# Reading an antibody interface with a CsgH-like protein

The target is a CsgH-like domain-containing protein from Burkholderia. The site lies mainly on its β-strands, with a few adjoining loops, and the binder is an antibody Fv.

Target sequence: MVGIHDLNAYFDIAASAGGVNIVPHVQAAAPVDVSYSLRITKTGGAGSASLTRSGESRLAGGEDRPLATMRLSVDSGDICKATLVLHVNGEHAEYSVDCNPQRASN

Starting design: VH: QITLKESGPTLVKPTQTLTLTCTFSGFSLATSFFIVSWIRQPPGKALEWLALILFFDDQTNNPSLKSRLTVTKDTSKNQVVLTMTNMDPVDTATYYCARHTSNAGFAYWGQGTLVTVSS VL: DIQMTQSPSSLSTSVGDRVTITCRASQGIFEDLAWYQQKPGKAPKLLIYEASTLQSGVASRFSGSGSGTDFTFTISSLQPEDVATYFCQQDYLDISTFGQGTKLEIK

Backbone model:
């Protein structure tokens, strides 16, 4: 049936006033129940912070499902990492992204 | 349908290590991702968050207590365990376990267990 | 840590009155604030999450509003069963913090 490698996941990351909106998405070609954990860590001048959400979602197949909406204040010097872990039928996979759209490349 | 229940000693002496167990029903630690927190409340005082544990055993501890706290899980018994070292009379409180869900705060609480620290 | 300052610390009013309790965060927390009711000897009961969303099974006379740092909890018409202590909680970061509580009594 649907295994973890039959899923597609990605992050929608958008700047907002004073921070960032982070929305993980999951897609599957066939109906499947997923469990997920979403963790965001921020590291900056004063130290680090984290926030974590978890949940379950029933995908209808062929749909693009936003799993959660997370908001976090970030400064341009902060290192922000968003990590999604999906669990399907005894298997799991991890997806990570840099979540600071304000961070300068140089 | 989801229930949590704390168990463990109700009286400990100063310097001893406290071990509390939270047992879950209606929800499996082995098959669902979870965030479980321990929270305490001294008599007549505000709630204080202690620590959380994630599915992969990562934990975050209250910075004021971080070296004293360990949270572990036993999925075969559907339990989460809090260990707190070097107990002191100021740690006298009702201890709760609670389940944190996405954007819903703590919707599920155990009944709480009062732990008295006295010589 | 994010400090939560709650006001008033106690309140005594009459059945049918409108009750308002406020909570202020020491830094912006967006709408990541929850409200709880706690009766003596019982665990807290979640009433409102995400500042304004009513938890399933909670009476509609309870409401919440606010964003950023300033939040308000309202009981539109106080009932005898609403005698309790009420707490706010920032649910923004994993290191969660609670307000000190408001003890609500009926005259």

All structures here are computer models, and every effect on binding is predicted from them rather than measured. H: and L: mark the binder's heavy and light chains, and unprefixed residues belong to the target. Numbering is sequential along each chain, not by an antibody scheme. Each round edits the running best and is compared with it.

## The CDR3 loops and CDR-H2

Problem 1. How does the starting design respond to H:H100R in CDR-H3?

Solution. The modelled interaction gets stronger, and the variant becomes the running best. The histidine only grazes Ser54, while the arginine sits near the similarly charged Arg53, and H:Asn103 loses its hydrogen bond to Arg53. These contacts do not explain the gain.

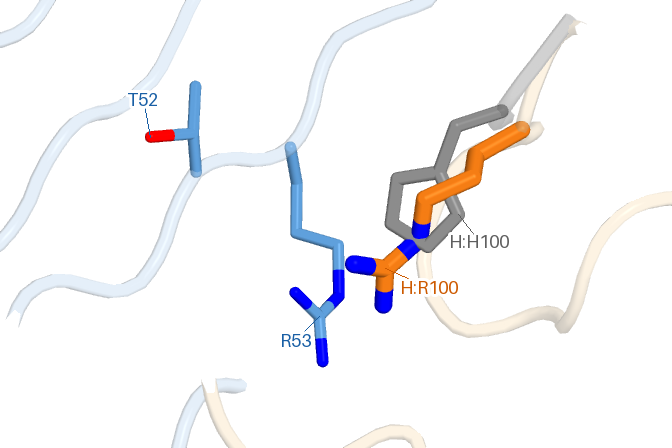
H:H100R beside Thr52 and Arg53, with the old side chain gray, the new one orange and target residues blue. The close-ups each come from a single predicted structure, whose polar contacts are dashed; the discussion ignores those that don't recur across predictions.

Problem 2. What follows from H:L54D/L:D91N, in CDR-H2 and CDR-L3?

Solution. The pair is expected to help and is carried forward. H:Asp54 gives up the leucine's packing against Arg39 and Thr52, while L:Asn91 keeps a backbone hydrogen bond with Arg53. A negative charge near Arg39 may be useful, but no salt bridge appears there and neither edit is tested alone.

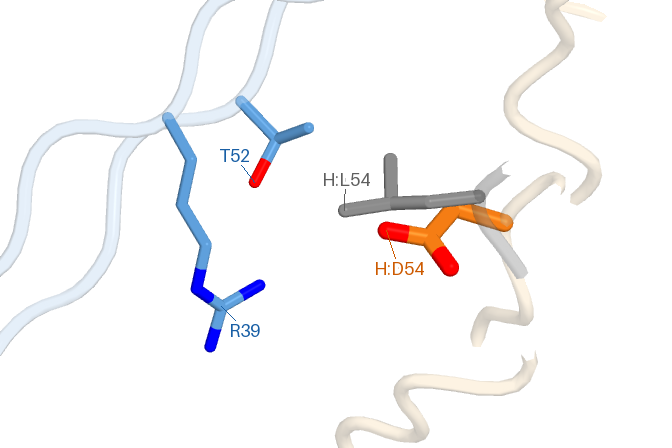
H:L54D with the target's Arg39 and Thr52.

Problem 3. How does H:F56M/H:R100K compare?

Solution. It is a poorer predicted binder and is set aside. In CDR-H2, methionine keeps the phenylalanine's contact with Val85 but not with Ser37. Lysine preserves the positive charge yet loses the packing that H:Arg100 now makes against Arg53. Flat aromatic and guanidinium groups may fit these surfaces better than slender chains.

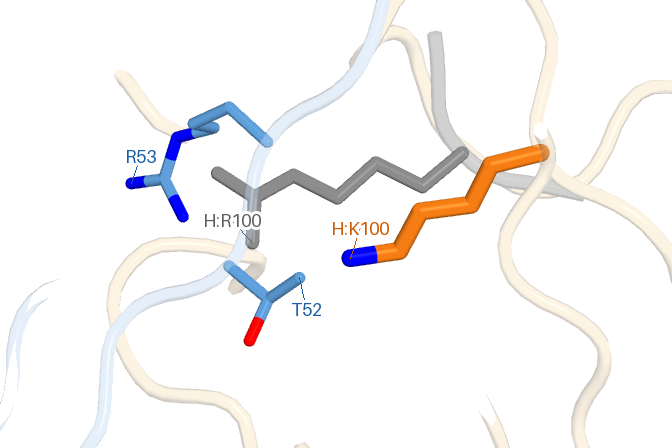
H:R100K near the target's Thr52 and Arg53.

## The strand face and its flanking arginines

Problem 4. What is the effect of H:F33L/H:F56N/H:D58V/L:E31D?

Solution. The set is predicted to be tolerated, with no clear change, so the running best stays. In CDR-H1, H:Leu33 covers the phenylalanine's patch from Ser35 to Ser37, plus Val85 and His87, but misses His92. In CDR-L1, L:Asp31 retains the salt bridge to Arg71. H:Val58 loses the bridge to Arg39, and H:Asn56 leaves Ser37 and Val85. H:Phe55 takes over that packing, which may cushion the loss.

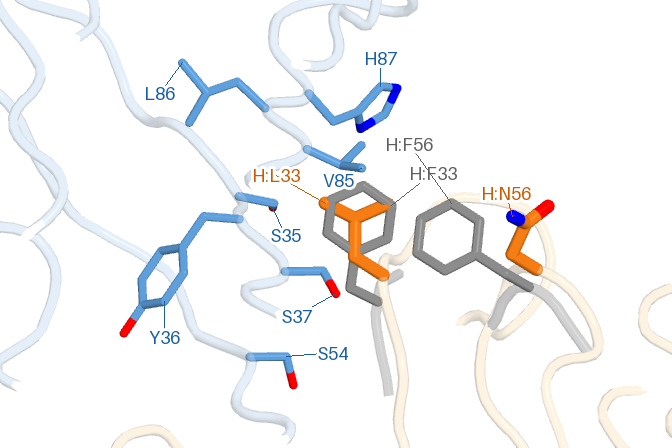
H:F33L/H:F56N with target residues including Ser35, Ser37, Val85 and His87.

Problem 5. How does H:I35N/H:D58T/H:R100H/L:L93I fare?

Solution. Predicted binding is weaker, and the edits are dropped. H:Asn35 trades the isoleucine's packing on Thr52, Arg53 and Ser54 for a backbone hydrogen bond with Ser54. H:Thr58 loses Arg39, H:His100 loses Arg53, and L:Ile93 lies against Ala49 and Ser50 instead of Leu51. Undoing round 1 probably contributes, as may the withdrawal of H:Phe33 from Ser35, Tyr36 and Ser37.

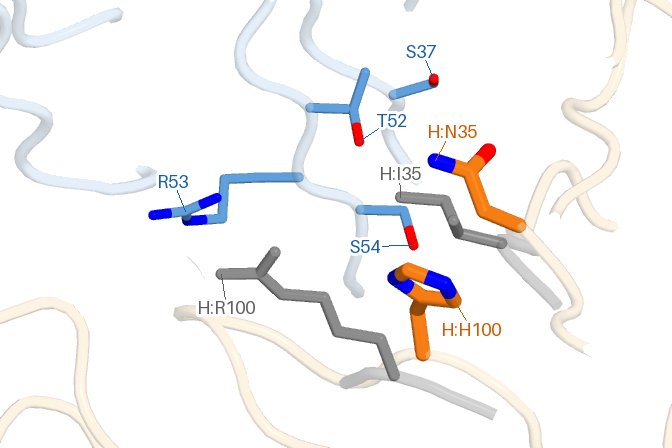
H:I35N/H:R100H with Ser37, Thr52, Arg53 and Ser54 of the target.

## The light-chain loops and their heavy-chain partners

Problem 6. What does L:F30Y/L:D94L do?

Solution. The modelled interaction gets much weaker, so neither edit stays. L:Tyr30 keeps Arg71 but loses the phenylalanine's packing on Leu72 and Ser73. In CDR-L3, L:Leu94 retains the backbone pairing with Ser50 but cannot supply the aspartate's side-chain hydrogen bonds to Ser50 and Thr52. Either loss could matter.

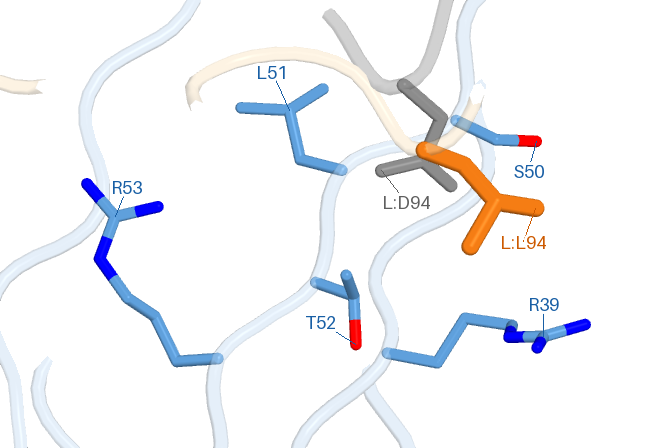
L:D94L with target residues including Ser50, Leu51 and Thr52.

Problem 7. What happens with H:F33W/L:Y92N?

Solution. This pair is expected to hurt and is not kept. Tryptophan covers much of the phenylalanine's patch but misses Tyr36 and His92. L:Asn92 finds hydrogen bonds with Arg53 and Arg71, giving up the tyrosine's bonds to Ser73 and its packing on Leu51 and Leu72. The new polar contacts may not repay the lost nonpolar cover.

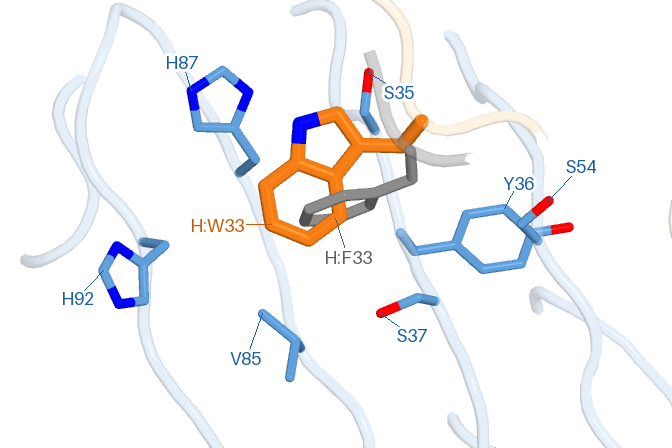
H:F33W with target residues including Tyr36, Val85, His87 and His92.

Problem 8. Where does H:D58T/H:A104S/L:E31D/L:N91D stand?

Solution. It is a better predicted binder and becomes the running best. L:Asp91, the starting residue restored, adds a salt bridge to its backbone hydrogen bond with Arg53. H:Ser104 brushes Arg53, where alanine has no lasting contact. L:Asp31 keeps the bridge to Arg71, while H:Thr58 gives up the one to Arg39. Elsewhere, H:Arg99 pairs with Glu56 and H:Arg100 bonds to the Thr52 backbone. Better charge pairing is a plausible cause, though no single edit can be credited.

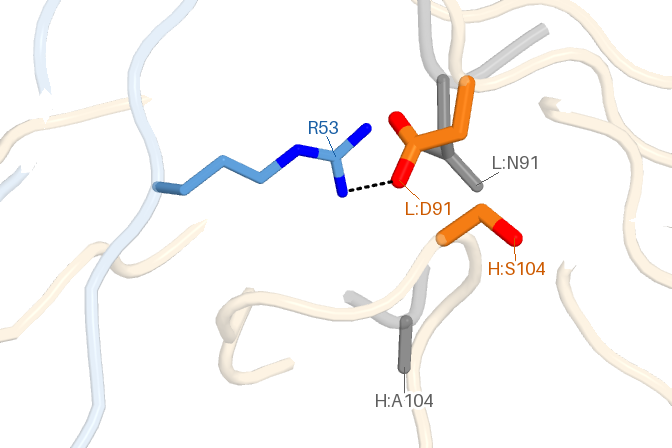
L:N91D/H:A104S around the target's Arg53.

## CDR-H3 and the strand around Arg53

Problem 9. What comes of H:R100W/H:T101D/L:D31L/L:L93Y?

Solution. The combination is predicted to be damaging and is discarded. H:Trp100 rests on Arg53 without the arginine's bond to Thr52, and H:Asp101 loses the threonine's faint contacts. L:Leu31 cannot form a salt bridge with Arg71, although L:Asp32 and L:Glu50 step in. L:Tyr93 keeps Ala49 and adds a hydrogen bond to Lys42, apparently too little to offset the losses.

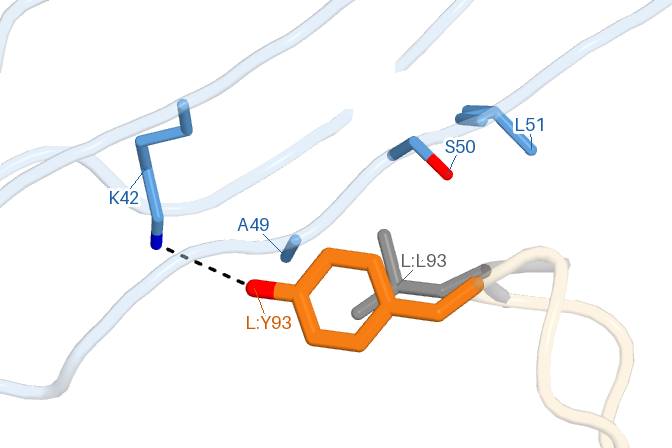
L:L93Y with the target's Lys42, Ala49, Ser50 and Leu51.

Problem 10. What does H:R100W do alone?

Solution. Predicted binding is weaker, so arginine stays. Tryptophan removes the like-charge pairing with Arg53 and packs against it, but the hydrogen bond to the Thr52 backbone disappears, as does the bridge from H:Arg99 to Glu56. With the histidine and lysine variants, this suggests that arginine's reach and hydrogen-bonding geometry matter more than bulk or charge alone.

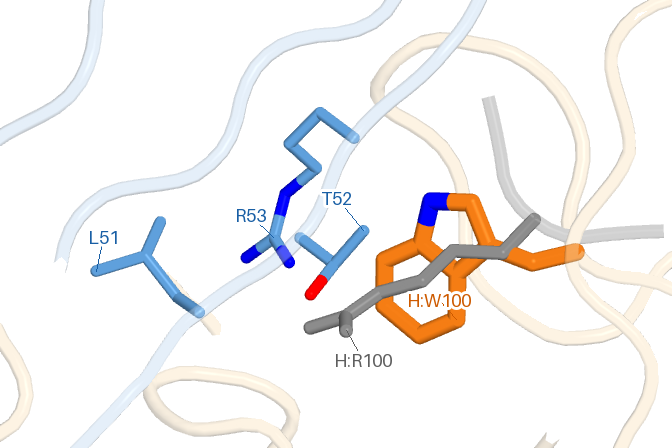
H:R100W beside the target's Leu51, Thr52 and Arg53.

Problem 11. How does the design respond to H:F33V/H:R99I/H:N103R/L:L93H?

Solution. The result is a far poorer predicted binder, and the running best stands. H:Val33 no longer reaches Ser37, Val85, Leu86, His87 or His92. H:Ile99 loses the salt bridge to Glu56, and H:Arg103 the backbone hydrogen bond with Arg53. L:His93 still meets Ala49, so the heavy-chain losses seem the likelier cause.

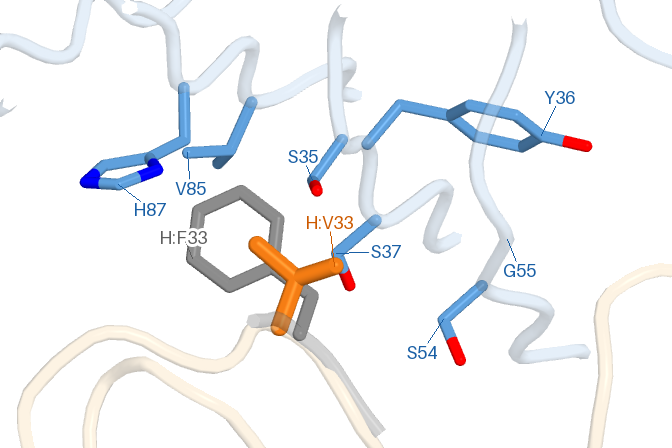
H:F33V with target residues including Ser35, Tyr36, Ser54 and Val85.

## The CDR1 loops and their CDR3 neighbours

Problem 12. What is the outcome of L:F30L?

Solution. The edit is expected to hurt greatly and is rejected. Leucine still meets Arg71 and Leu72 but lacks the ring's contacts with Gly18 and Ser73, and CDR-H3 loses polar contacts with Thr52, Arg53 and Glu56. Since tyrosine also loses contacts here in round 6, the spot may favor an unsubstituted ring.

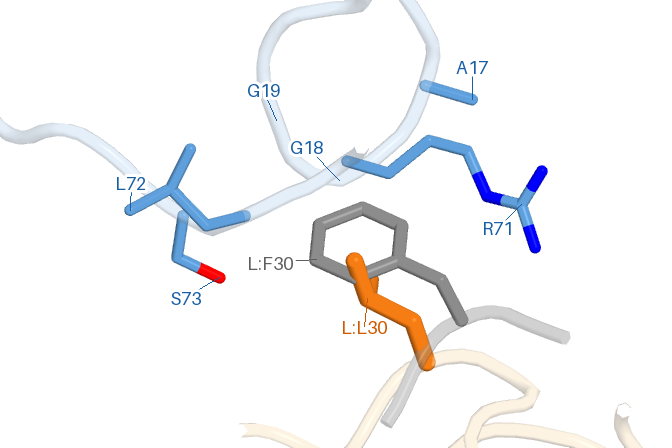
L:F30L with target residues including Gly18, Arg71, Leu72 and Ser73.

Problem 13. How does H:F33I/H:S102L/H:S104W/L:D94N compare?

Solution. Predicted binding is far weaker, and nothing is kept. The variant cannot be placed reliably on the target, so its contacts are unknown. In the running best, H:Phe33 spans the strand face, H:Ser102 bonds to Tyr36 and Ser54, H:Ser104 lies by Arg53, and L:Asp94 bonds to Ser50 and Thr52. Bulky replacements for the serines might crowd the interface, but that is conjecture.

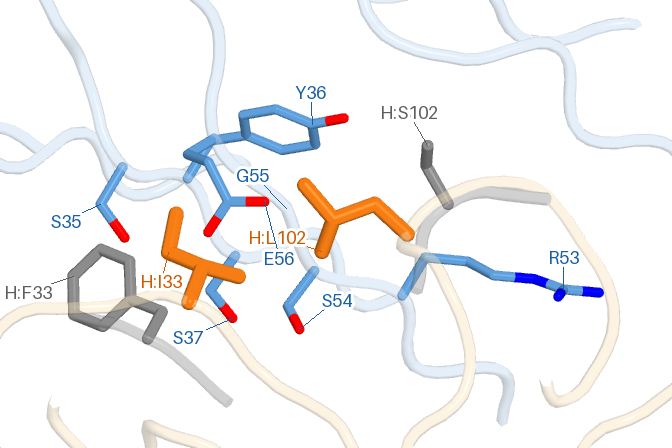
H:F33I/H:S102L laid onto the earlier design's pose, with target residues including Ser35, Tyr36 and Ser54.

Problem 14. What follows from H:T31H/H:R99L/H:T101S/L:D94A?

Solution. The set is predicted to be very damaging and is dropped. Its modelled position is too uncertain to show new contacts. Before the edits, H:Thr31 has a backbone hydrogen bond with His87, and H:Thr101 skims Arg53 and Ser54. Leucine cannot reproduce the H:Arg99 salt bridge, nor alanine the side-chain bonds of L:Asp94, which may account for the decline.

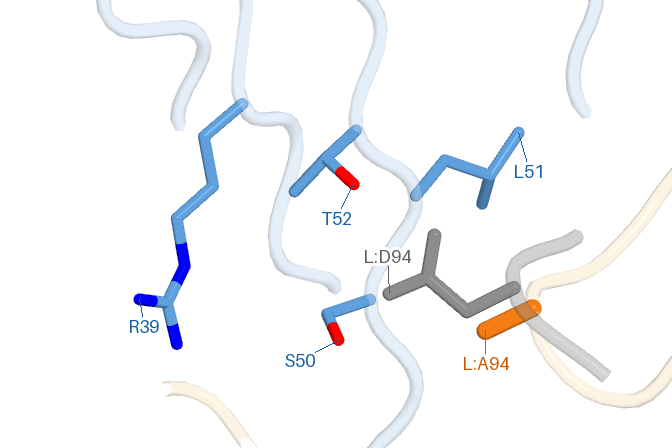
L:D94A with the target's Arg39, Ser50, Leu51 and Thr52.

Problem 15. What happens with H:F33P/H:F56N?

Solution. The modelled interaction gets weaker, and both phenylalanines stay. H:Pro33 retains only Ser35 from the ring's broad patch and has no backbone NH to donate. H:Asn56 leaves Ser37 and scarcely reaches Val85. Because H:F56N is part of the tolerated set in round 4, proline is the likelier cause, although the backgrounds differ.

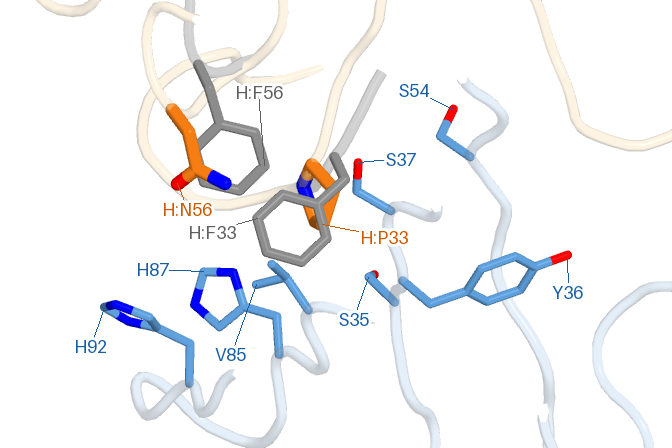
H:F33P/H:F56N with target residues including Ser35, Ser37, Val85 and His87.

Problem 16. How does H:F33L/H:S104P fare?

Solution. It is a poorer predicted binder, leaving the running best unchanged. H:Leu33 keeps Ser35, Tyr36, Ser37 and His87 but loses Val85, Leu86 and His92. H:Pro104 loses the serine's light touch on Arg53, and nearby H:Arg99 and H:Asn103 lose their polar contacts. Leucine is tolerated within round 4, so proline may be disturbing CDR-H3, but the effects are not separated.

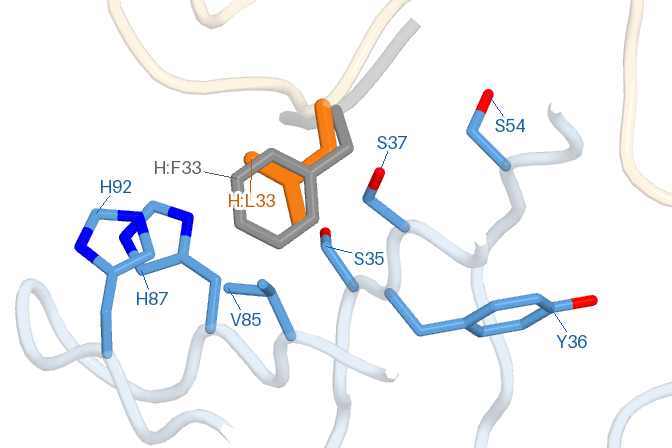
H:F33L with target residues including Ser35, Tyr36, Val85 and His92.

## The whole interface

The overall best is the design from round 8, a far better predicted binder than the start, with a confidently modelled interface. It carries H:L54D/H:D58T/H:H100R/H:A104S/L:E31D, with L:Asp91 back as it began.

Final design: VH: QITLKESGPTLVKPTQTLTLTCTFSGFSLATSFFIVSWIRQPPGKALEWLALIDFFDTQTNNPSLKSRLTVTKDTSKNQVVLTMTNMDPVDTATYYCARRTSNSGFAYWGQGTLVTVSS VL: DIQMTQSPSSLSTSVGDRVTITCRASQGIFDDLAWYQQKPGKAPKLLIYEASTLQSGVASRFSGSGSGTDFTFTISSLQPEDVATYFCQQDYLDISTFGQGTKLEIK

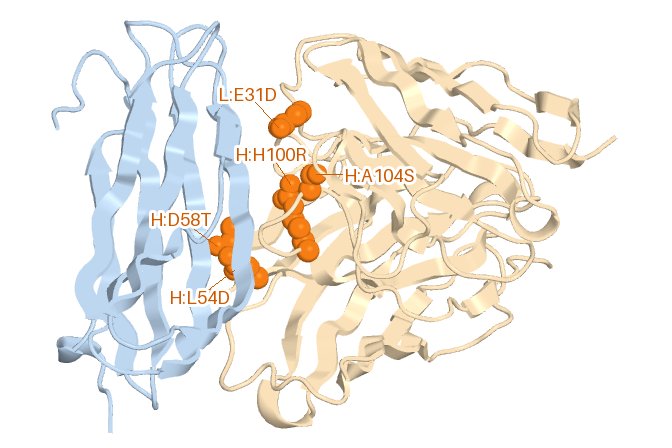
The final complex, with the target pale blue, the binder pale orange and side chains that differ from the start as orange spheres.

The predictions favor phenylalanine on separate patches: H:Phe33 across the strands bearing Ser35 and Val85, and L:Phe30 against Gly18 and the stretch from Arg71 to Ser73. H:Ile35, H:Phe56 and L:Tyr92 add packing, although their support comes only from combined edits.

Along the strand from Ser50 to Glu56, they favor matched polar groups: L:Asp94 for Ser50 and Thr52, H:Arg100 for the Thr52 backbone, L:Asp91 and H:Asn103 for Arg53, a small H:Ser102 by Ser54, and H:Arg99 for Glu56. Either acidic side chain at L:31 pairs with Arg71, whereas the salt bridge from H:58 to Arg39 appears dispensable.

Single edits argue most directly against leucine at L:30 and against histidine or tryptophan at H:100. Combined edits also suggest avoiding valine, isoleucine or proline at H:33, nonpolar residues at H:99 and L:94, and bulky or rigid replacements for the CDR-H3 serines.